The target is UPF0301 protein AFE_3062, from Pseudomonadota.

Target sequence: MTFSSLKNHLLIAMPALHDGVFDRTVIVVCEHNAEGAMGVVINRLVDINMSDALRAVDIQPSEEMIHRPVYWGGPIQPQHGFILHSPRGEWLSSLEVNDDLALTSSPDILQAIAQHEEPQRYLLALGYAGWGAQQLEAELQDNAWLHGPLDMAVIFDLPASERWQAAARLLGVDMRLLSGAAGHA

Starting minibinder sequence: MSSARWLGNLEEVKKELRSFSVEELEAVFEFYRERAKEDDEGNSIFFFLIESFLLQEIDKKRRRRRR

Predicted structure:
């Protein structure tokens, strides 16, 4: 069977998902194979910061962690943290996304972040998005998602509120035109 | 296993592991780490999630022991 994986791609919720759990989300697909897919939402914040998250696991945060946002990664295991980060490095439990990006959930990365600001670029997501076999493929056929290659600036550099529109623009799409915002009144 | 089973299997395994001692969890982690090296693709999400869960449970139990 030939399989076209969306690993290492962004998923961008179409406006038609307005009333769903994933309304206006952008997702990094961290794995996609015949048995399913896993990703993290990168543009929805939770109301704690990185300092709060580290203290919850008895790690003393670095001085700047009160300014680092924490993300809602998806509805599955919302109490479980996942770090999307670059560069990949060597961690006890890590899922490679591409040559420069990995998803890590082992405690060693949290210690490193608190002590050495490693990895250099990271975001903490609480929970994740999961799909069973054939499920993401079906959702794509139903036009639930735009998809395109990852962009490190969208993931790490833009404010969360700008990421949905910015990701769509990488594909030449203006979401305001799709949602009827280009309409009148 | 059927096409959506990795998520169900994950939750079943985690349910059994919550009562395990640190030493038992360490042994289970090494078991899954070795199985993951032999996986030829179909289970990478499951292995990532169960390994992550085990390491977090080990860490949590070690921290609580100090109290």
């Amino acid at each position: 069977m030939t399989f076209s994986s969306l690993k290492n791609h962004l998923l961008i919720a179409m406006p038609a998902l307005h009333d769903g759990v994933f309304d206006r989300t952008v997702i990094v697909v961290c794995e996609h194979n015949a048995e399913g897919a896993m990703g993290v939402v990168i543009n929805r914040l939770v109301d704690i910061n990185m300092s709060d998250a580290l203290r919850a696991v008895d790690i003393q945060p670095s001085e700047e962690m009160i300014h680092r946002p924490v993300y809602w990664g998806g509805p599955i295991q919302p109490q479980h943290g996942f770090i999307l980060h670059s560069p990949r490095g060597e961690w006890l439990s890590s899922l490679e996304v591409n040559d420069d990006l990995a998803l890590t959930s082992s405690p060693d990365i949290l210690q490193a972040i608190a002590q050495h600001e490693e990895p250099q670029r990271y975001l903490l997501a609480l929970g994740y998005a999961g799909w069973g076999a054939q499920q993401l493929e079906a959702e794509l056929q139903d036009n639930a998602w735009l998809h395109g290659p990852l962009d490190m600036a969208v993931i790490f550099d833009l404010p969360a509120s700008e990421r949905w529109q910015a990701a769509a623009r990488l594909l030449g799409v203006d979401m305001r035109l799709l949602s009827g915002a280009a309409g009148h009144a | 296993m059927s096409s959506a089973r990795w998520l169900g299997n994950l939750e079943e395994v985690k349910k059994e592991l919550r009562s395990f001692s640190v030493e038992e969890l360490e042994a289970v982690f090494e078991f899954y780490r070795e199985r993951a090296k032999e996986d030829d693709e179909g289970n990478s999400i499951f292995f990532f999630l169960i390994e992550s869960f085990l390491l977090q449970e080990i860490d949590k139990k070690r921290r609580r022991r100090r109290r």

All structures and binding changes described here are computational predictions, not experimental observations.

The first candidate mutates L to Y at position 10, in the binder's second helix, where the leucine only grazes target Y128. The mutation is predicted to be neutral, and the starting design remains the current lead. The tyrosine brushes target Q77 instead, suggesting that this position is too peripheral for a larger ring to add much.

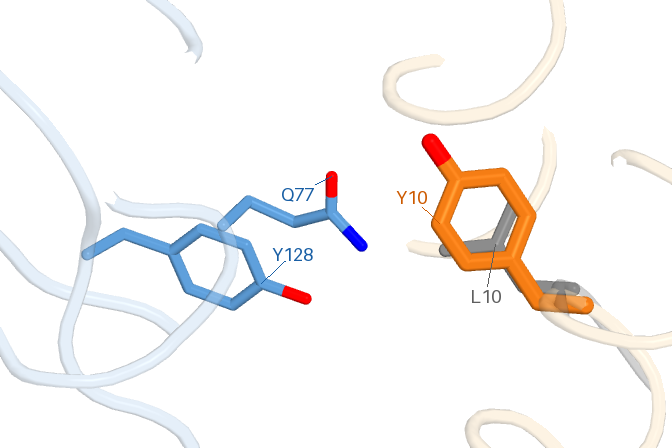
L to Y at position 10, with the old side chain in gray, the new one in orange, and target Q77 and Y128 in blue. These views use one predicted model apiece and draw its polar contacts as dashes; the discussion ignores those that don't recur across predictions.

The second candidate changes D to G at position 59, in the fourth helix, where the aspartate rests against target P107. It ranks lower and is set aside. Glycine keeps no stable contact, and binder Q56 loses a hydrogen bond to target S105. Having no side chain and a flexible backbone, glycine may loosen this stretch of helix.

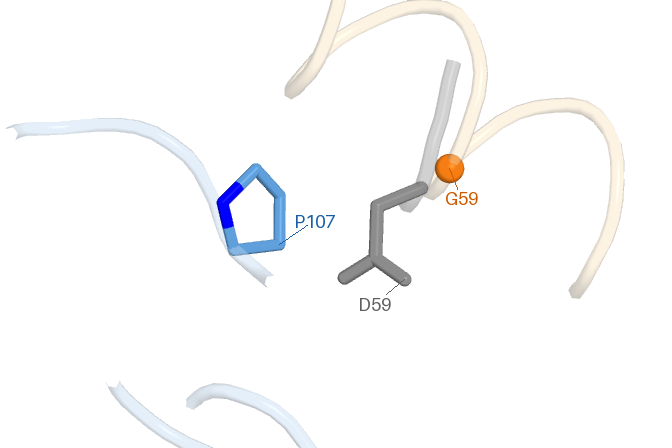
D to G at position 59, with target P107.

The third candidate combines S to N at position 3, F to I at position 48 and S to T at position 52. In the current lead, S3 skims target G132, while S52 hydrogen-bonds to target S93 and lies against S105. Binder F48 nestles among target M38, F82, S93, S94, L95, L103 and T104, and its backbone hydrogen-bonds to S93. The combination is predicted to diminish binding greatly and is dropped. The binder can no longer be placed reliably. Loss of the well-enclosed aromatic ring is a plausible cause, although the mutations are not separated here.

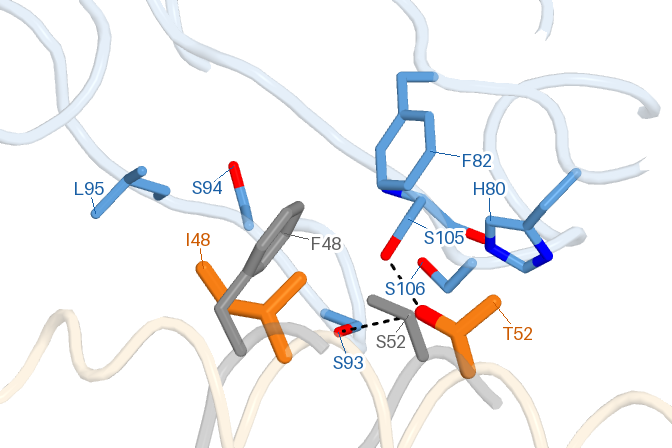
F to I at position 48 and S to T at position 52, with target residues including H80, F82, S93 and S105.

The fourth candidate carries L to I at position 10, R to K at position 33 and D to A at position 59. The original residues respectively graze target Y128, hydrogen-bond to the backbone of target L92, and lean on target P107. It ranks level with the current lead, which is retained. Binder I10 has no lasting contact, K33 preserves the bond from the third helix, and A59 just reaches target P107. Binder E51 gains a hydrogen bond to target S93, perhaps offsetting the contacts that binder S52 and Q56 lose with target S105.

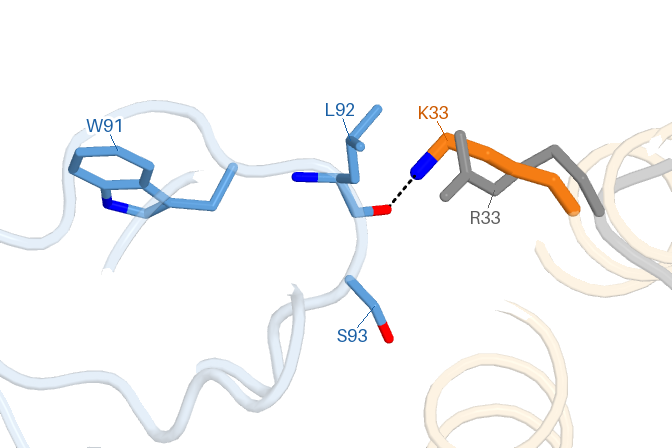
R to K at position 33, with target W91, L92 and S93.

The fifth candidate introduces G to N at position 42, F to Y at position 48 and L to F at position 49. Binder G42, in a loop, lightly touches target E35, F48 occupies its largely hydrophobic pocket, and L49 lies against target M38, F82 and Y128. The set is computed to be strongly unfavorable and is not kept. No dependable arrangement of the complex emerges. Enlarging two neighboring interface residues may cause crowding, but replacing the loop glycine could also contribute.

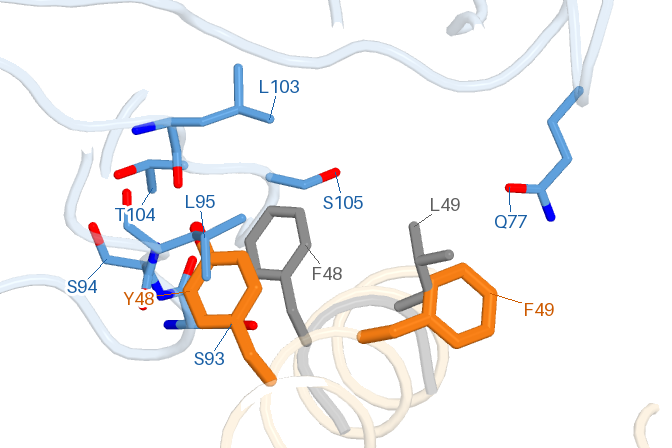
F to Y at position 48 and L to F at position 49, overlaid on the earlier design's pose, with target residues including Q77, S93, L95 and L103.

The sixth candidate changes only F to L at position 48, replacing the ring that sits among target M38, F82, L95 and L103. It ranks far lower and is discarded. The binder's placement again becomes uncertain, this time through a single mutation. Since leucine is also hydrophobic, the pocket appears to need the size and flat shape of phenylalanine as well as its nonpolar character.

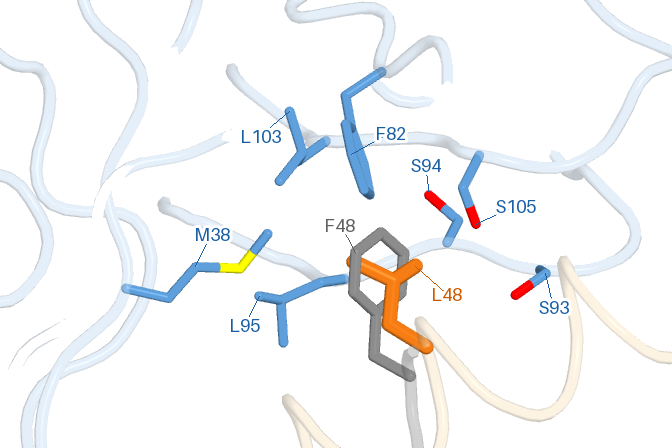
F to L at position 48, with target residues including M38, F82, L95 and L103.

In the seventh candidate, F to Y at position 29 alters a third-helix residue in marginal contact with target L92. The result is equivalent by the score, so the current lead stands. The new hydroxyl allows a hydrogen bond to the backbone of target L92, while binder R33 loses its own, so one bond may simply replace the other. A new salt bridge from binder R5 to target E35 and a backbone hydrogen bond from binder G42 to target N33 bring no evident advantage.

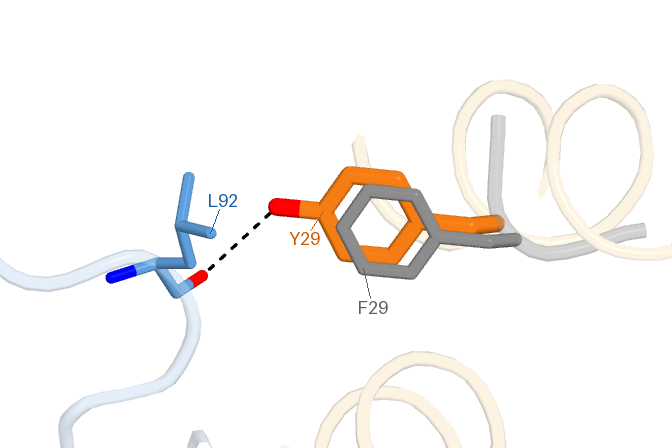
F to Y at position 29, with target L92.

The eighth candidate mutates Q to R at position 56, in the fourth helix. The glutamine lies against target H80 and P107 and hydrogen-bonds to H80 and S105, including the latter's backbone. The mutation is predicted to be severely deleterious and is rejected. With no trustworthy model of the complex, the reason is uncertain, but a long, positively charged side chain may be hard to accommodate in this partly nonpolar site.

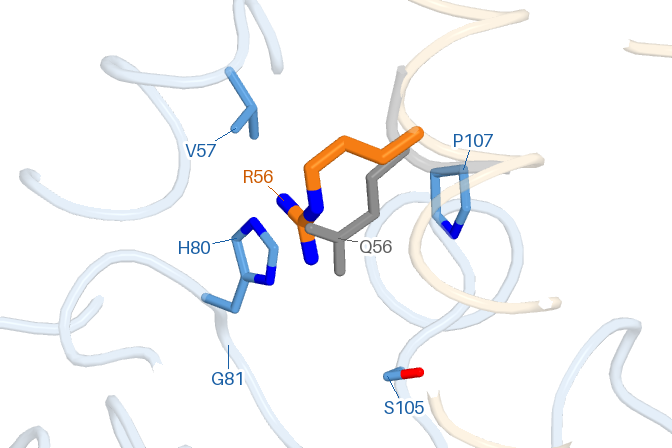
Q to R at position 56, with target residues including V57, H80, S105 and P107.

The ninth candidate mutates Q to W at position 56, replacing the same glutamine beside target H80, S105 and P107. It is predicted to boost binding and becomes the current lead. Tryptophan retains a hydrogen bond to the backbone of target S105 and spreads across V57, S106, P107 and L110. Binder F48 also gains contact with target S105. Covering this hydrophobic patch with a broad ring probably outweighs the packing lost between binder L49 and target M38, and between binder R63 and target V57 and D58.

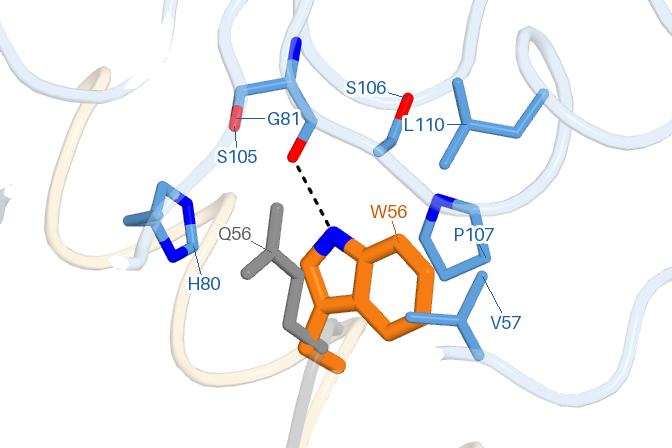
Q to W at position 56, with target residues including V57, S105, P107 and L110.

The tenth candidate, built on the W56 design, changes S to H at position 44, where the serine hydrogen-bonds from the fourth helix to target E31 and N33. Predicted binding is essentially unchanged, and serine stays. Histidine bonds to and presses against target E31 but gives up N33, apparently an even exchange.

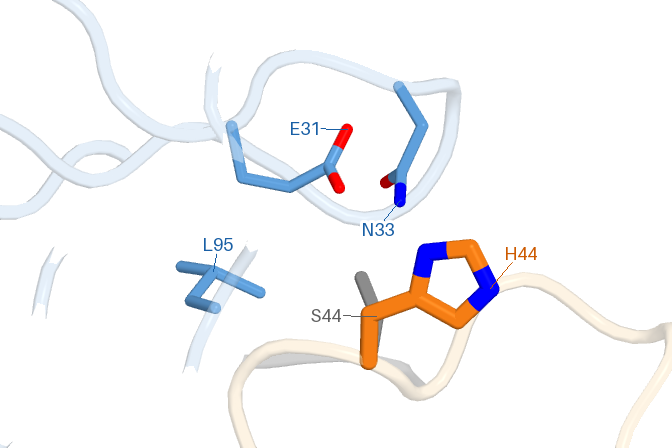
S to H at position 44, with target E31, N33 and L95.

The eleventh candidate makes the mutation W to V at position 56, where the ring covers target V57, S106, P107 and L110. It is inferior by the score, so tryptophan is retained. Valine reaches only target P107, and binder F48 loses both its backbone bond to target S93 and its contact with S105. A short, branched side chain seems unable to span the patch, and new contacts from binder M1 to target W131 and binder R67 to target D58 evidently do not compensate.

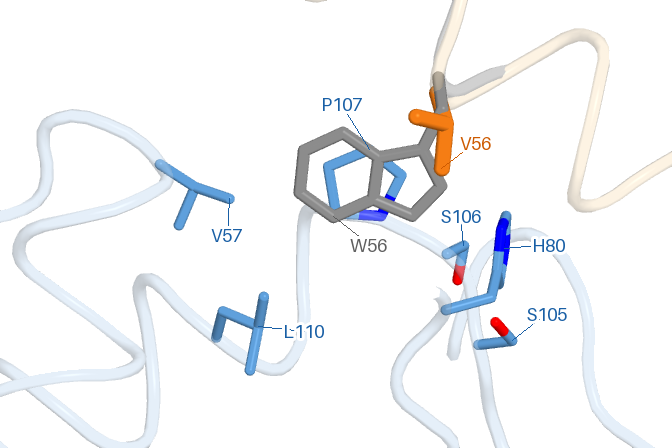
W to V at position 56, with target residues including V57, S106, P107 and L110.

The twelfth candidate joins W to Y at position 6, R to K at position 33 and L to A at position 55. In the current lead, W6 in the first helix lies against target Y128 and G130, R33 bonds to the backbone of target L92, and L55 rests on that same leucine. The combination is computed to be favorable, and all three mutations pass into the current lead. Binder Y6 makes no persistent contact, while K33 and A55 preserve the interactions with target L92, which binder F29 now also presses against. Binder S52 gains a hydrogen bond to target H80 and now bonds to S93 through its own backbone, while binder L7 leaves target I76. The gain may reflect a subtle resettling of the interface, but no single mutation can be credited.

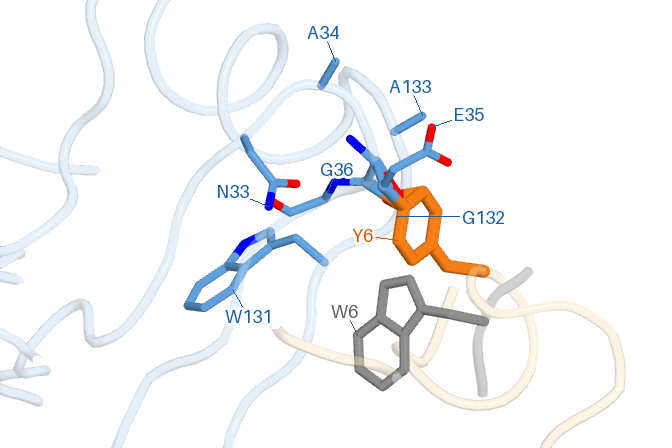
W to Y at position 6, with target residues including N33, E35, W131 and G132.

The thirteenth candidate changes D to A at position 59 alone, where the aspartate still adjoins target P107. It is predicted to be neutral and is not adopted. Alanine only skims the proline, and binder W56 recovers a bond to the backbone of target S105 that the current lead lacks. The charge thus seems dispensable. The contrast with glycine, albeit in an earlier design, fits alanine's greater tendency to form helices.

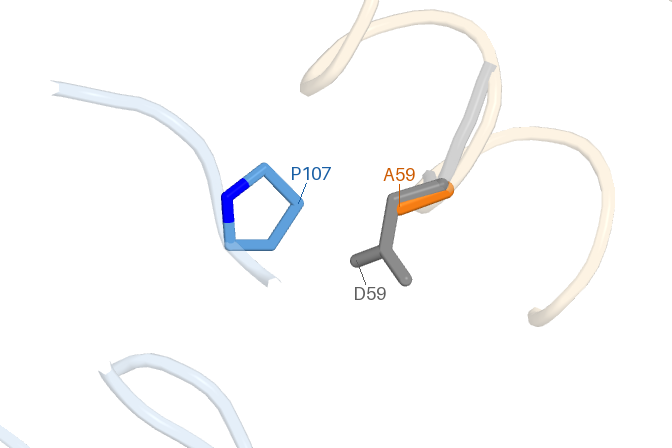
D to A at position 59, with target P107.

In the fourteenth candidate, E to L at position 51 replaces a fourth-helix residue at the fringe of target L92 and S93. It ranks about the same, leaving the current lead in place. Leucine makes equally faint contact, so it probably buries little additional surface. Hydrogen bonds from binder K33 to target L92 and from binder S44 to target N33 disappear without apparent cost.

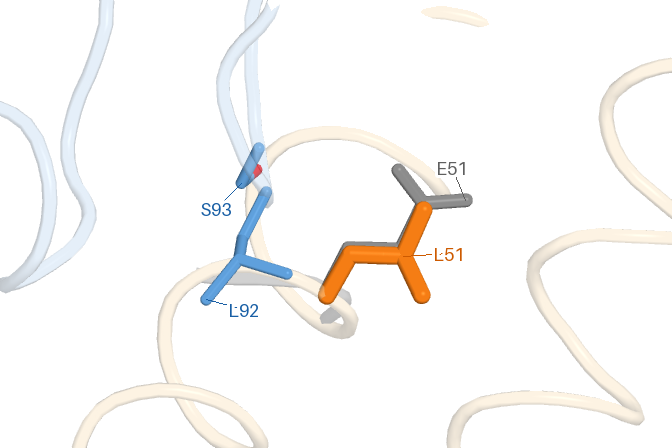
E to L at position 51, with target L92 and S93.

The fifteenth candidate combines A to P at position 4, L to I at position 54 and R to K at position 62. None of the original residues consistently touches the target. The set is computed to be neutral and is not carried forward. Although the binder shifts and its W56 bonds to the backbone of target S105, the new residues also stay out of steady contact, which may explain the tolerance.

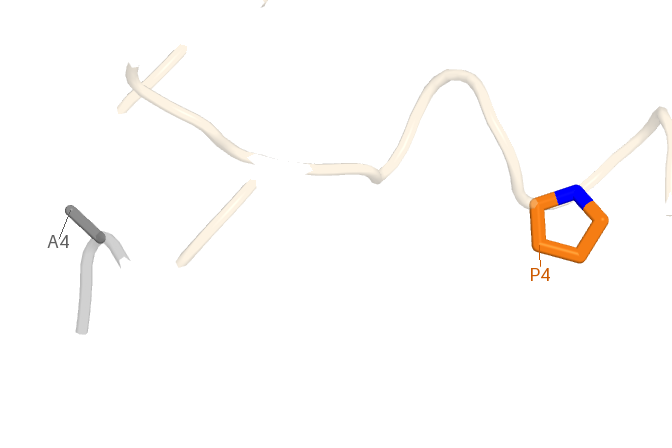
A to P at position 4, with the old binder overlaid on the new pose and no target residue near enough to draw.

The sixteenth candidate carries Y to W at position 6, W to N at position 56 and D to A at position 59. Beforehand, binder Y6 has no stable partner, W56 covers target V57, H80, S106, P107 and L110, and D59 meets target P107. The mutations are predicted to diminish binding and are dropped. Binder W6 bonds to the backbone of target E35 and N56 to that of target S105, but N56 and A59 pack against only target P107. The salt bridge from binder R63 to target D58 is also lost. Reduced coverage at position 56 is the likeliest cause, in line with the valine result, though it is not isolated here.

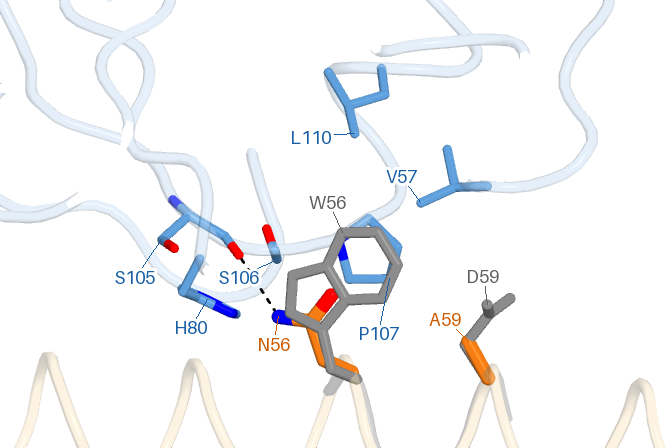
W to N at position 56 and D to A at position 59, with target residues including V57, S105, P107 and L110.

The seventeenth candidate brings together A to P at position 4, F to Y at position 29 and E to Q at position 41. Of the original residues, only F29 has a steady partner, target L92. The candidate is neither superior nor inferior by the score, and the current lead is kept. Binder P4 remains unengaged, Q41 brushes target E35, and Y29 adds a bond to the backbone of target L92 while still resting on it. That bond may do little more than replace one to water.

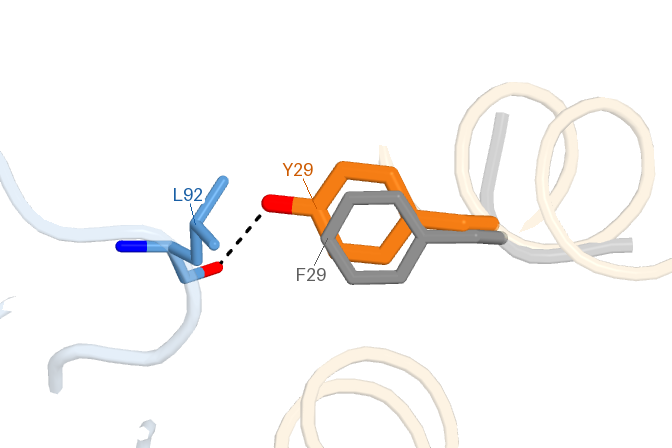
F to Y at position 29, with target L92.

The best design overall is the twelfth candidate, which ranks far higher than the start and has a confidently predicted interface. It carries W to Y at position 6, R to K at position 33, L to A at position 55 and Q to W at position 56.

Final sequence: MSSARYLGNLEEVKKELRSFSVEELEAVFEFYKERAKEDDEGNSIFFFLIESFLAWEIDKKRRRRRR

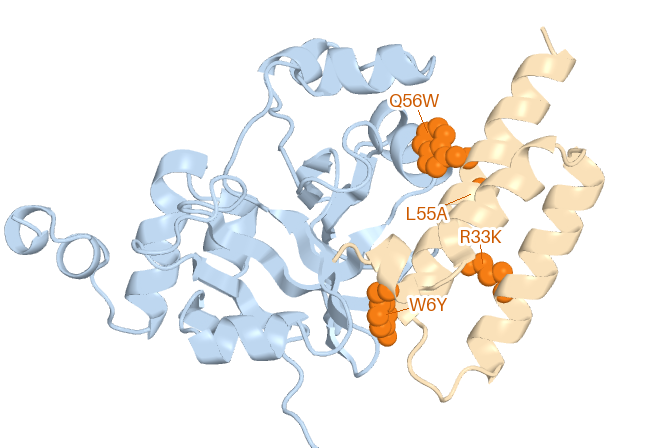
The whole final complex, with the target in pale blue, the binder in pale orange, and side chains that differ from the start as orange spheres.

Against this target, the predictions favor a binder whose fourth helix presents two aromatic anchors. Phenylalanine at position 48 fills the pocket lined by target M38, F82, L95 and L103, and tryptophan at position 56 spans the patch around target V57, H80, P107 and L110. Hydrophobic binder residues I45 and L49 flank the first anchor, and the small, polar S52 hydrogen-bonds between the two, although none of these three is varied alone. Position 44 accepts serine or histidine as a partner for target E31. Around target L92, the favored design places an aromatic residue at position 29, a hydrogen-bond donor at 33 and a side chain as small as alanine at 55.

Peripheral mutations and additional hydrogen bonds at the rim generally offer little predicted gain. The predictions favor keeping both anchors intact while avoiding glycine at position 59, smaller or positively charged residues at position 56, and an aliphatic replacement for the ring at position 48.